Biochemist: The target is a TIGR02450 family Trp-rich protein from Gammaproteobacteria.

Target sequence: MHQINPNKLLLSKWTSTSPQYKEKHFIVTKLIRDEEETVIECVLEAVINKNQHTTPWQVLKSSDNWQQGWK

Starting antibody Fv: VH: QVQLVQSGGEVKKPGASVKVSCKASGYTFTKDLISWVRQAPGQGLEWMGWIRPKNGETNYEQKFQGRVTMTTDTSTGTAYMELRSLTSDDTAVYYCARARLFHYFGQRLVVMIVWGQGTTVTVSS VL: DIQLTQSPDSLAVSLGERATINCKSSQSPEENGGGEIYIAWYQQKPGQPPKLLIYWNYIRASGVPDRFSGSGSGTDFTLTISSLQAEDVAVYYCQQLDAEVITFGGGTKVDIK

Structure prediction before any mutation:
Amino acid sequence: MHQINPNKLLLSKWTSTSPQYKEKHFIVTKLIRDEEETVIECVLEAVINKNQHTTPWQVLKSSDNWQQGWK
Amino acid sequence: QVQLVQSGGEVKKPGASVKVSCKASGYTFTKDLISWVRQAPGQGLEWMGWIRPKNGETNYEQKFQGRVTMTTDTSTGTAYMELRSLTSDDTAVYYCARARLFHYFGQRLVVMIVWGQGTTVTVSS
Amino acid sequence: DIQLTQSPDSLAVSLGERATINCKSSQSPEENGGGEIYIAWYQQKPGQPPKLLIYWNYIRASGVPDRFSGSGSGTDFTLTISSLQAEDVAVYYCQQLDAEVITFGGGTKVDIK
């Protein structure tokens, strides 16, 4: 499990450990906040094709699926 | 404070229609979906469909296709669900819910994050 | 169509003890077009609407006590209440999250022993 401060996720770089659609390297391009200003989601953008995924930010805590940085 | 307030309970005869309203407040209404779920007395939850207020897109569960219509009024932040050709099997509590949509590797995923208080619809002769 | 089977239908647990609720999908990720199956858990107390507890298999919703946890993947998913409190008496439902075919489990009633 990665230790993550979700308020500092913007522009962070990530590597999928099980790439799909040739999407291996990602940048967090947006943080989404709830009505109480708590970060709930992020947008992961694949470097290769710019495909965007909106997901709970907590998926990045899984070291089985995600590595910090471009590896 | 995010809130979904539904219209009051209704008693209907078989063959009639019912239209339940759901007034949303405390968030940007077009940001999330509205899902409708019903619960017959003593039974579990049954998904009926959802509507996307931003563009009017709907997805109805097959069982209700052809007799349900879901609409929204974005100027008032209100969702509506109309169920036609009622039978006694339609007696239930009807819930609206604010539903969050995620996009993850080709999947669209939906979670009901806030629920209305429910509207009891009784269908009896 | 994905069906969710919850077990048990009901359970009684002493205060402060662990309660475990299971949800099983009729389809595997392979049968779901290669996509993983994601679920949410809802709590429904008598006379109240459902309330979100857990989504994305393990993510706790805001304000939900940490005694509630979700786990599982593939076809088998679990909700655990690590130390049952009196206010946890409710019916619990799982839901699979696929926007095209939203389905709920049949529910599990939790009571105090």
């Amino acid at each position: 499990m990665h230790q993550i401060n979700p308020n500092k996720l913007l522009l962070s770089k990530w590597t999928s450990t099980s790439p799909q659609y040739k999407e291996k390297h990602f940048i967090v391009t947006k943080l989404i906040r709830d009505e109480e200003e708590t970060v709930i989601e992020c947008v992961l953008e694949a470097v290769i094709n710019k495909n965007q995924h909106t997901t709970p930010w907590q998926v990045l805590k899984s070291s089985d699926n995600w590595q910090q940085g471009w590896k | 404070q995010v809130q979904l307030v539904q219209s009051g309970g209704e008693v209907k005869k078989p063959g009639a229609s019912v239209k339940v309203s759901c007034k949303a407040s405390g968030y940007t209404f077009t940001k999330d979906l509205i899902s409708w779920v019903r619960q017959a007395p003593g039974q579990g939850l049954e998904w009926m469909g959802w509507i996307r207020p931003k563009n009017g897109e709907t997805n109805y569960e097959q069982k209700f296709q052809g007799r349900v219509t879901m609409t929204t009024d974005t100027s008032t932040g209100t969702a509506y669900m109309e169920l036609r050709s009622l039978t006694s099997d339609d007696t239930a509590v009807y819930y609206c819910a604010r539903a969050r949509l995620f996009h993850y590797f080709g999947q669209r995923l939906v979670v009901m994050i806030v629920w209305g208080q429910g509207t009891t619809v009784t269908v009896s002769s | 169509d994905i069906q969710l089977t919850q077990s048990p239908d009901s359970l009684a647990v002493s205060l402060g003890e662990r309660a475990t609720i299971n949800c099983k999908s009729s389809q595997s990720p392979e049968e779901n077009g290669g996509g993983e199956i994601y679920i949410a858990w809802y709590q429904q107390k008598p006379g109240q609407p459902p309330k979100l507890l857990i989504y994305w298999n393990y993510i706790r919703a805001s304000g939900v006590p940490d005694r509630f946890s979700g786990s599982g993947s593939g076809t088998d998913f679990t909700l655990t209440i690590s130390s049952l409190q009196a206010e946890d008496v409710a019916v619990y439902y799982c839901q699979q999250l696929d926007a095209e075919v939203i389905t709920f489990g049949g529910g599990t009633k939790v009571d105090i022993k």

Structural biologist: Every structure and binding outcome here is computed, and none is measured.

Biochemist: Numbering runs sequentially along each chain, with H: and L: marking the antibody's heavy and light chains and target residues unprefixed. What happens with proline in place of H:Tyr27 and lysine in place of H:Arg98?

Structural biologist: That variant is less likely to bind, by the model. H:Tyr27 rests against Glu35 and H:Arg98 forms a salt bridge with it. Proline only grazes Glu35, and lysine, though still positive, loses the bridge. H:Val2 also lets go, so a looser hold on Glu35 is the likely cause.

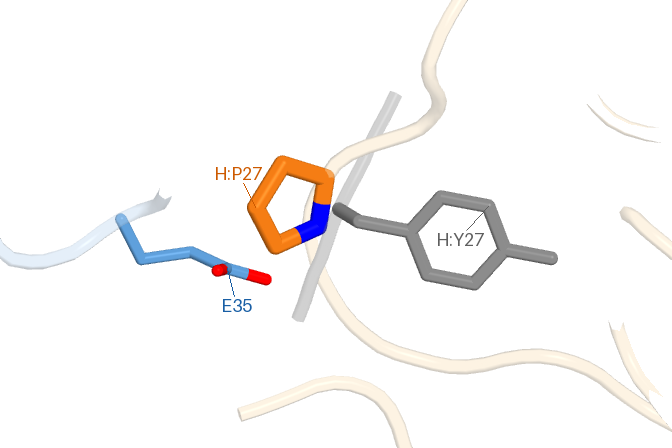
Proline in place of H:Tyr27 near Glu35, with the old side chain gray, the new one orange and the target blue. In every panel, a dashed line is a polar contact in that particular model; only those that persist from model to model count as bonds in the text.

Biochemist: And leucine in place of H:His103, with serine in place of H:Phe105?

Structural biologist: These are predicted to diminish binding sharply. Originally, H:His103 hydrogen-bonds to Thr54, while H:Phe105 nestles among Gln20, Tyr21, Phe26, His53 and Trp66. Small, polar serine probably cannot fill that aromatic patch, but the variant has no reliable bound structure to check.

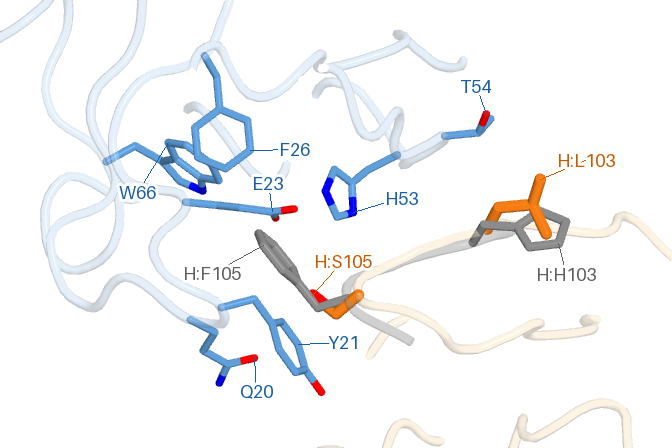
Leucine in place of H:His103 and serine in place of H:Phe105, near Tyr21, Phe26, His53 and Thr54.

Biochemist: What about glutamate in place of H:Arg100?

Structural biologist: The swap is predicted to diminish binding. This CDR-H3 arginine touches Ile40 and pairs with Glu41. Glutamate puts a negative charge beside Glu41, presumably turning attraction into repulsion.

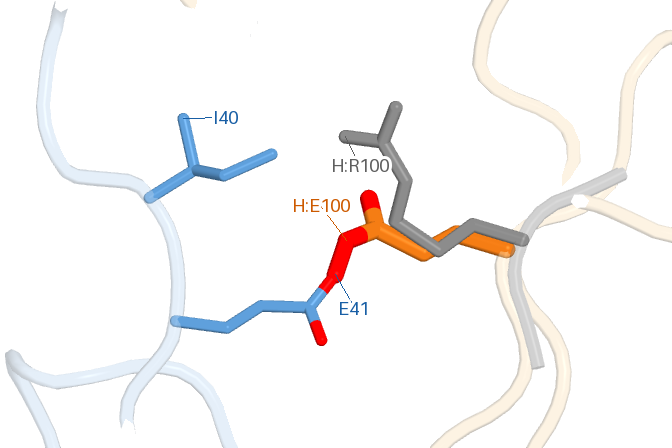
Glutamate in place of H:Arg100, beside Ile40 and Glu41.

Biochemist: How about phenylalanine in place of H:Tyr104 and histidine in place of L:Ile59?

Structural biologist: By the model, that variant is far less likely to bind. H:Tyr104 normally lies against Thr55, and L:Ile59, in CDR-L2, against Pro56 and Gln58. The altered antibody cannot be placed with confidence, so contacts cannot tell us which swap is responsible.

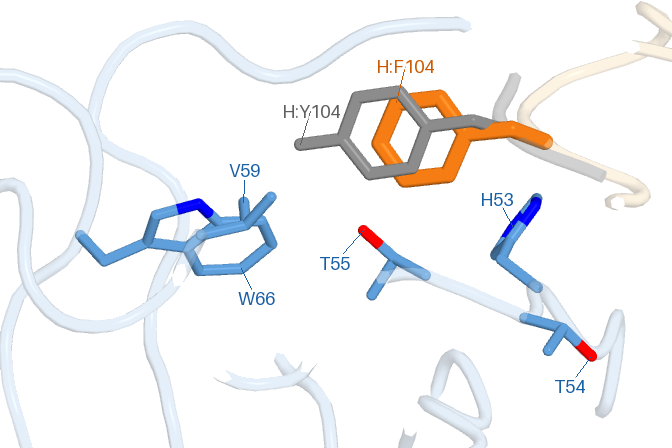
Phenylalanine in place of H:Tyr104, near His53, Thr55 and Trp66.

Biochemist: What comes of arginine in place of H:Gly106 and phenylalanine in place of L:Tyr58?

Structural biologist: Together they are predicted to boost binding, making this variant the current lead. Arginine reaches Tyr21, where glycine has no lasting contact. Phenylalanine settles against Met1 and Gln58, whereas tyrosine only brushes Gln58 and Val59. H:Phe105 also gains Glu23. The extra packing plausibly helps, though neither swap can be credited alone.

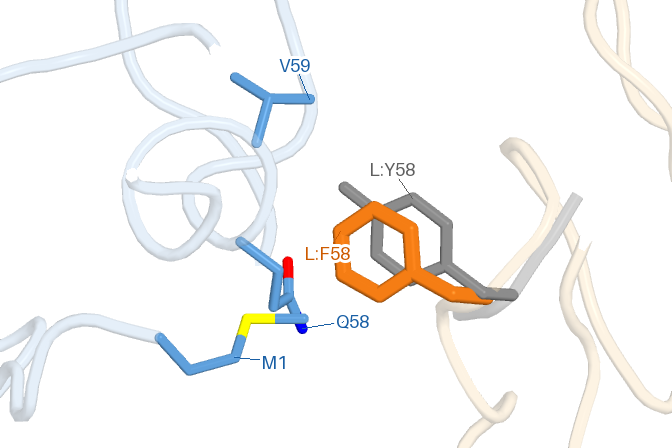
Phenylalanine in place of L:Tyr58, with Met1, Gln58 and Val59.

Biochemist: And aspartate in place of L:Glu31?

Structural biologist: Predicted binding is essentially unchanged, and the swap is not kept. Neither acid at this CDR-L1 position makes steady contact with the target.

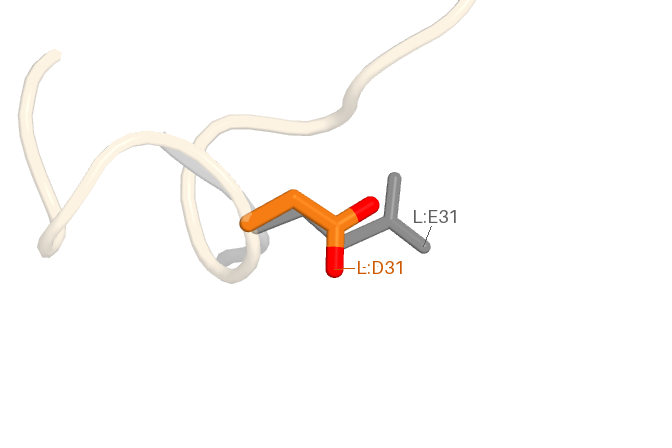
Aspartate in place of L:Glu31, with no target residue near enough to draw.

Biochemist: What about leucine in place of H:Phe102 and valine in place of H:Tyr104?

Structural biologist: The variant is about as likely to bind, by the model, so the current lead stays. Leucine keeps the ring's contacts with Glu41 and Pro56, trading Thr55 for Thr54. Valine hardly reaches the target and gives up tyrosine's hydrogen bond to Trp66. A new salt bridge from H:Lys31 to Glu35 may offset the losses.

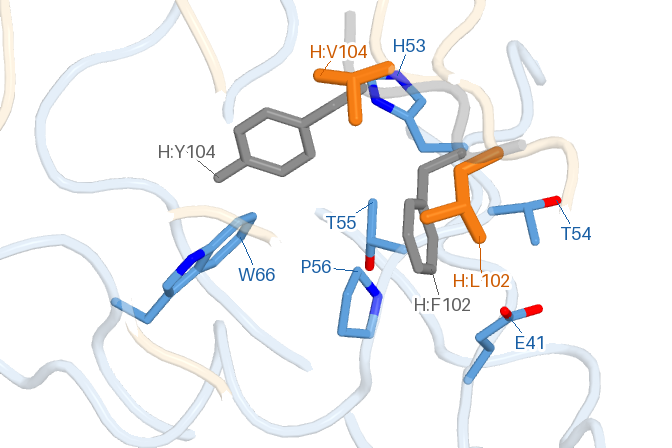
Leucine in place of H:Phe102 and valine in place of H:Tyr104, near Glu41, Thr55, Pro56 and Trp66.

Biochemist: And lysine in place of H:His103?

Structural biologist: Predicted binding holds level, and histidine stays. Both residues bond to Thr54 backbone to backbone, which needs no particular side chain. H:Tyr104 loses Trp66 at no apparent cost.

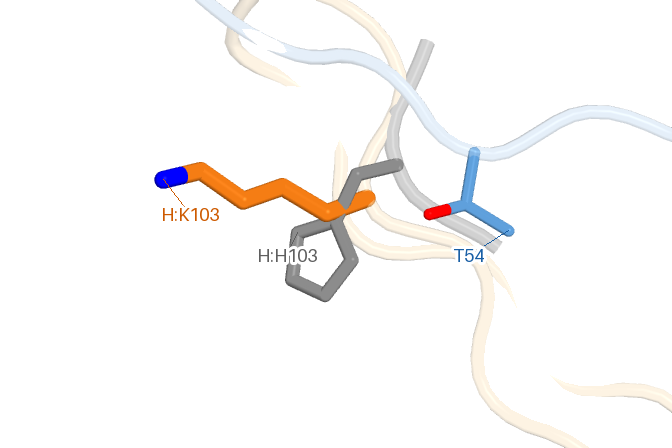
Lysine in place of H:His103, beside Thr54.

Biochemist: What does valine in place of L:Ile59 do?

Structural biologist: It is predicted to boost binding and joins the current lead. Valine, one carbon smaller, touches Pro56 and Gln58 just as isoleucine does, so local contacts do not explain the gain. Elsewhere, H:Tyr104 loses Trp66, while H:Lys31 gains a salt bridge to Glu35 that may contribute.

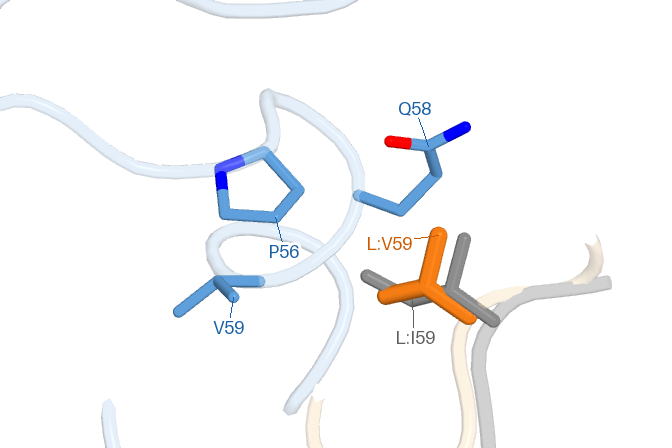
Valine in place of L:Ile59, with the target's Pro56, Gln58 and Val59.

Biochemist: How about phenylalanine in place of H:Tyr104 with threonine in place of L:Val59?

Structural biologist: The model makes this variant less likely to bind. Phenylalanine keeps Thr55 and adds His53, while threonine keeps Gln58 but loses Pro56. A hydroxyl may suit proline's nonpolar ring less well than valine's methyl does, although the tyrosine swap could also matter.

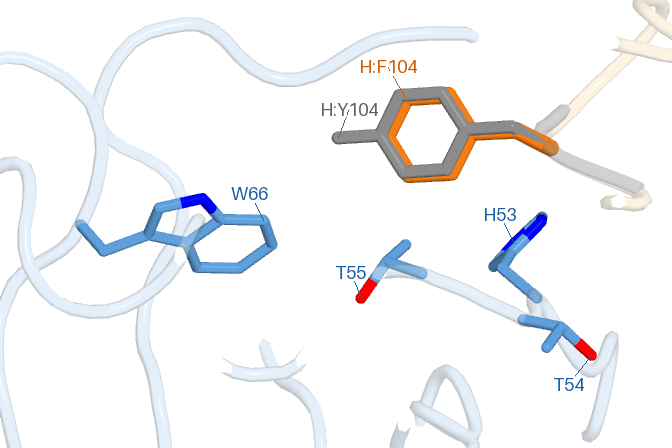
Phenylalanine in place of H:Tyr104, alongside His53, Thr54, Thr55 and Trp66.

Biochemist: And phenylalanine in place of H:Tyr27, plus leucine in place of L:Trp56?

Structural biologist: They are predicted to diminish binding greatly. The broad tryptophan ring covers Thr55, Pro56 and Val59, but leucine reaches only Pro56, and phenylalanine scarcely meets Glu35. The antibody shifts, and the salt bridges from H:Lys31 to Glu35 and H:Arg100 to Glu41 break. One or both original rings probably help set its orientation.

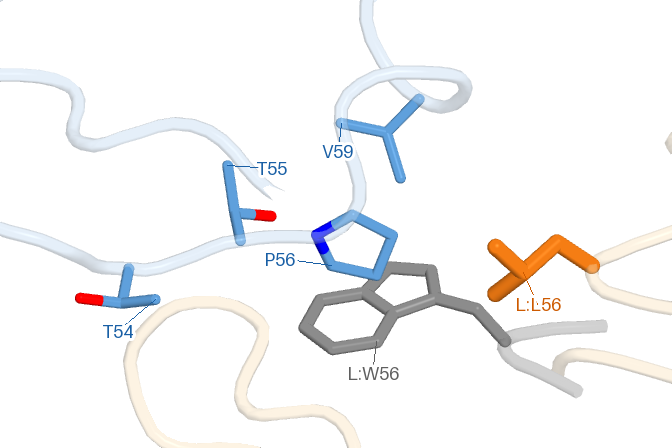
Leucine in place of L:Trp56, near Thr55, Pro56 and Val59.

Biochemist: What happens with arginine in place of H:Tyr27 and histidine in place of H:Phe105?

Structural biologist: Binding becomes less likely, by the model. Arginine still touches Glu35 but forms no salt bridge, and H:Val2 and H:Lys31 lose their contacts there. Histidine gains a hydrogen bond to Glu23 yet loses Phe26. The new bond apparently cannot make up for these losses.

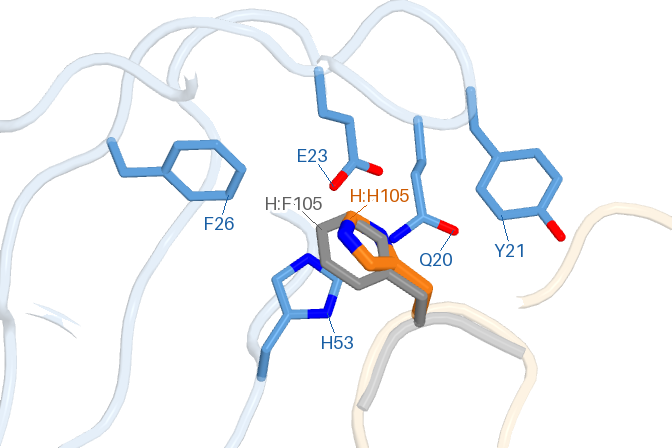
Histidine in place of H:Phe105, among Gln20, Tyr21, Glu23, Phe26 and His53.

Biochemist: And phenylalanine in place of H:Tyr27 with histidine in place of H:Phe102?

Structural biologist: This pair is predicted to diminish binding. Phenylalanine stays against Glu35, but the H:Lys31 bridge disappears. Histidine hydrogen-bonds to Glu41 while surrendering Pro56. Either the lost charge pair or the lost nonpolar contact could account for it.

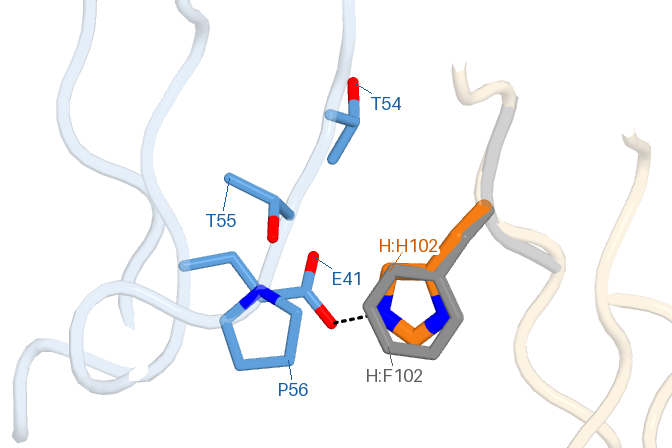
Histidine in place of H:Phe102, near Glu41, Thr54, Thr55 and Pro56.

Biochemist: What about proline in place of H:Leu33 and lysine in place of H:His103?

Structural biologist: That variant is more likely to bind, by the model, and becomes the current lead. Neither residue at H:33 holds the target, lysine preserves the backbone bond to Thr54, and H:Tyr104 picks up His53. Since lysine alone is neutral in an earlier lead, proline may help by stiffening CDR-H1, but no variant isolates it.

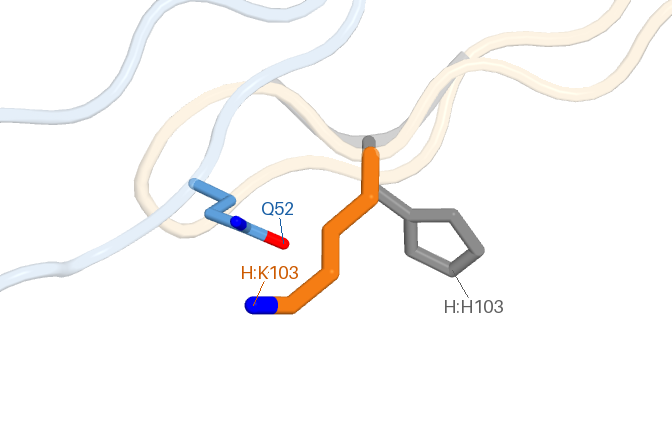
Lysine in place of H:His103, beside Gln52.

Biochemist: How do tryptophan in place of H:Phe102 and lysine in place of H:Tyr104 fare?

Structural biologist: They leave the antibody much less likely to bind, by the model. Tryptophan hydrogen-bonds to Glu41 but loses Thr55, and lysine abandons tyrosine's contacts with His53 and Thr55. The backbone bond to Thr54 also goes, and H:Phe105 loses Glu23 and Phe26, suggesting that this stretch of CDR-H3 sits less snugly.

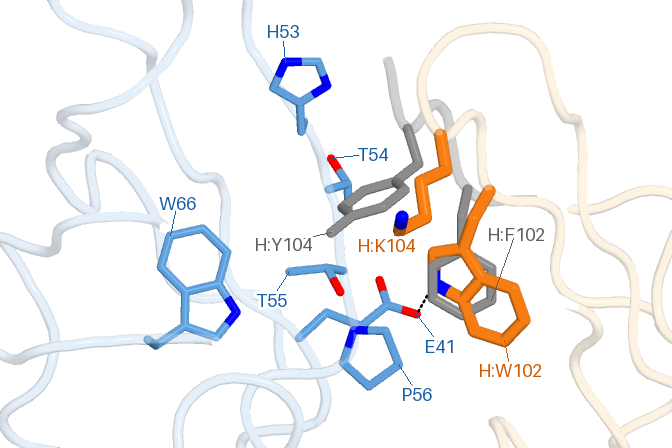
Tryptophan in place of H:Phe102 and lysine in place of H:Tyr104, near Glu41, His53, Thr54 and Thr55.

Biochemist: And asparagine in place of H:Tyr27, with tryptophan in place of H:Phe105?

Structural biologist: These are predicted to diminish binding substantially. Tryptophan keeps phenylalanine's partners and adds Ser16 and Trp66. However, asparagine leaves Glu35, and the H:Val2 contact and H:Arg98 salt bridge go too. Wider contact in one patch seemingly cannot replace the hold on Glu35, though tryptophan's bulk may carry its own cost.

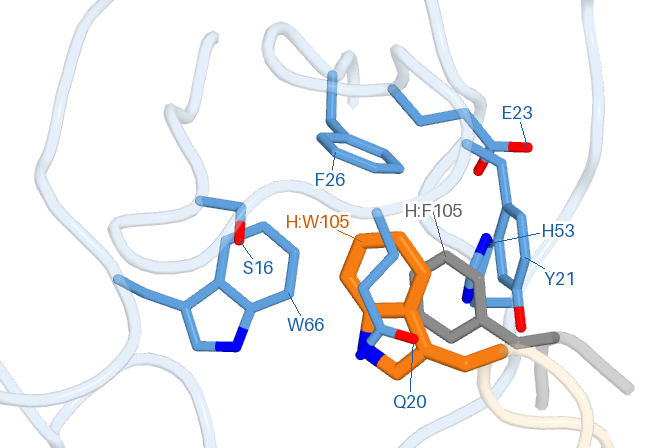
Tryptophan in place of H:Phe105, among Ser16, Tyr21, Phe26, His53 and Trp66.

Biochemist: What about isoleucine in place of H:Phe102 and leucine in place of L:Phe58?

Structural biologist: By the model, the variant is less likely to bind. H:Phe102 spans Glu41, Thr54, Thr55 and Pro56, whereas isoleucine keeps only Thr54. Leucine loses the contact with Gln58. These smaller side chains appear to lack the rings' reach.

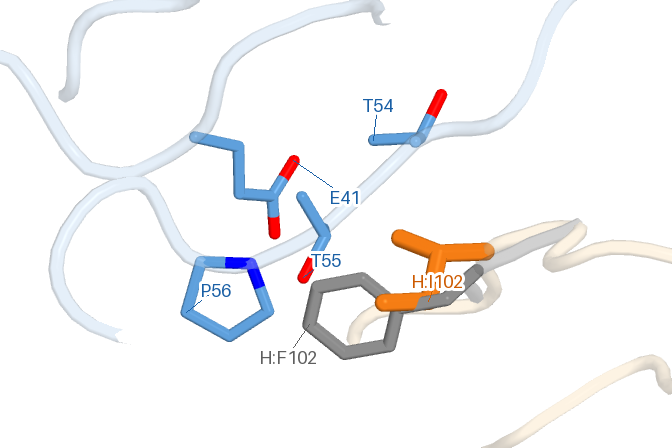
Isoleucine in place of H:Phe102, with Glu41, Thr54, Thr55 and Pro56.

Biochemist: Which design comes out best overall?

Structural biologist: The current lead, carrying H:Pro33, H:Lys103, H:Arg106, L:Phe58 and L:Val59. By the model, it is far more likely to bind than the starting antibody, and its interface is predicted with confidence.

Final sequence: VH: QVQLVQSGGEVKKPGASVKVSCKASGYTFTKDPISWVRQAPGQGLEWMGWIRPKNGETNYEQKFQGRVTMTTDTSTGTAYMELRSLTSDDTAVYYCARARLFKYFRQRLVVMIVWGQGTTVTVSS VL: DIQLTQSPDSLAVSLGERATINCKSSQSPEENGGGEIYIAWYQQKPGQPPKLLIYWNFVRASGVPDRFSGSGSGTDFTLTISSLQAEDVAVYYCQQLDAEVITFGGGTKVDIK

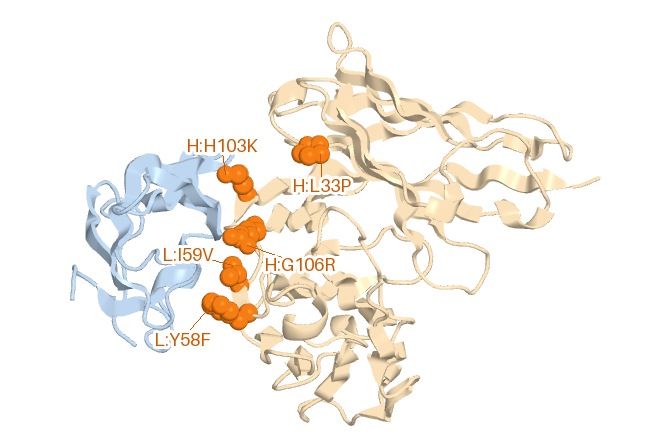
The whole final complex, with the target pale blue, the antibody pale orange and side chains that differ from the start as orange spheres.

Biochemist: So what does this target want from a binder?

Structural biologist: The predictions favor positive charges facing its two glutamates at the site, H:Arg100 for Glu41, and H:Arg98 and H:Lys31 for Glu35, with H:Tyr27 alongside. Every variant replacing that tyrosine fares worse, though always with a second swap.

They also favor a CDR-H3 lying along the target strand from His53 to Pro56. The backbone of H:103 bonds to Thr54 with either histidine or lysine present. H:Phe102 and H:Tyr104 flank it, although leucine and valine together are tolerated there. H:Phe105 fills the aromatic patch around Tyr21 and Phe26, with H:Arg106 beside Tyr21. On the light chain, the preference is for nonpolar cover over Pro56 and Gln58, from the rings of L:Tyr55, L:Trp56 and L:Phe58 and the compact L:Val59.

The predictions argue against a negative charge facing Glu41. Less directly, since the swaps come in pairs, they also argue against shrinking L:Trp56, putting polar residues at L:59 or H:105, and trading snug packing for an extra hydrogen bond.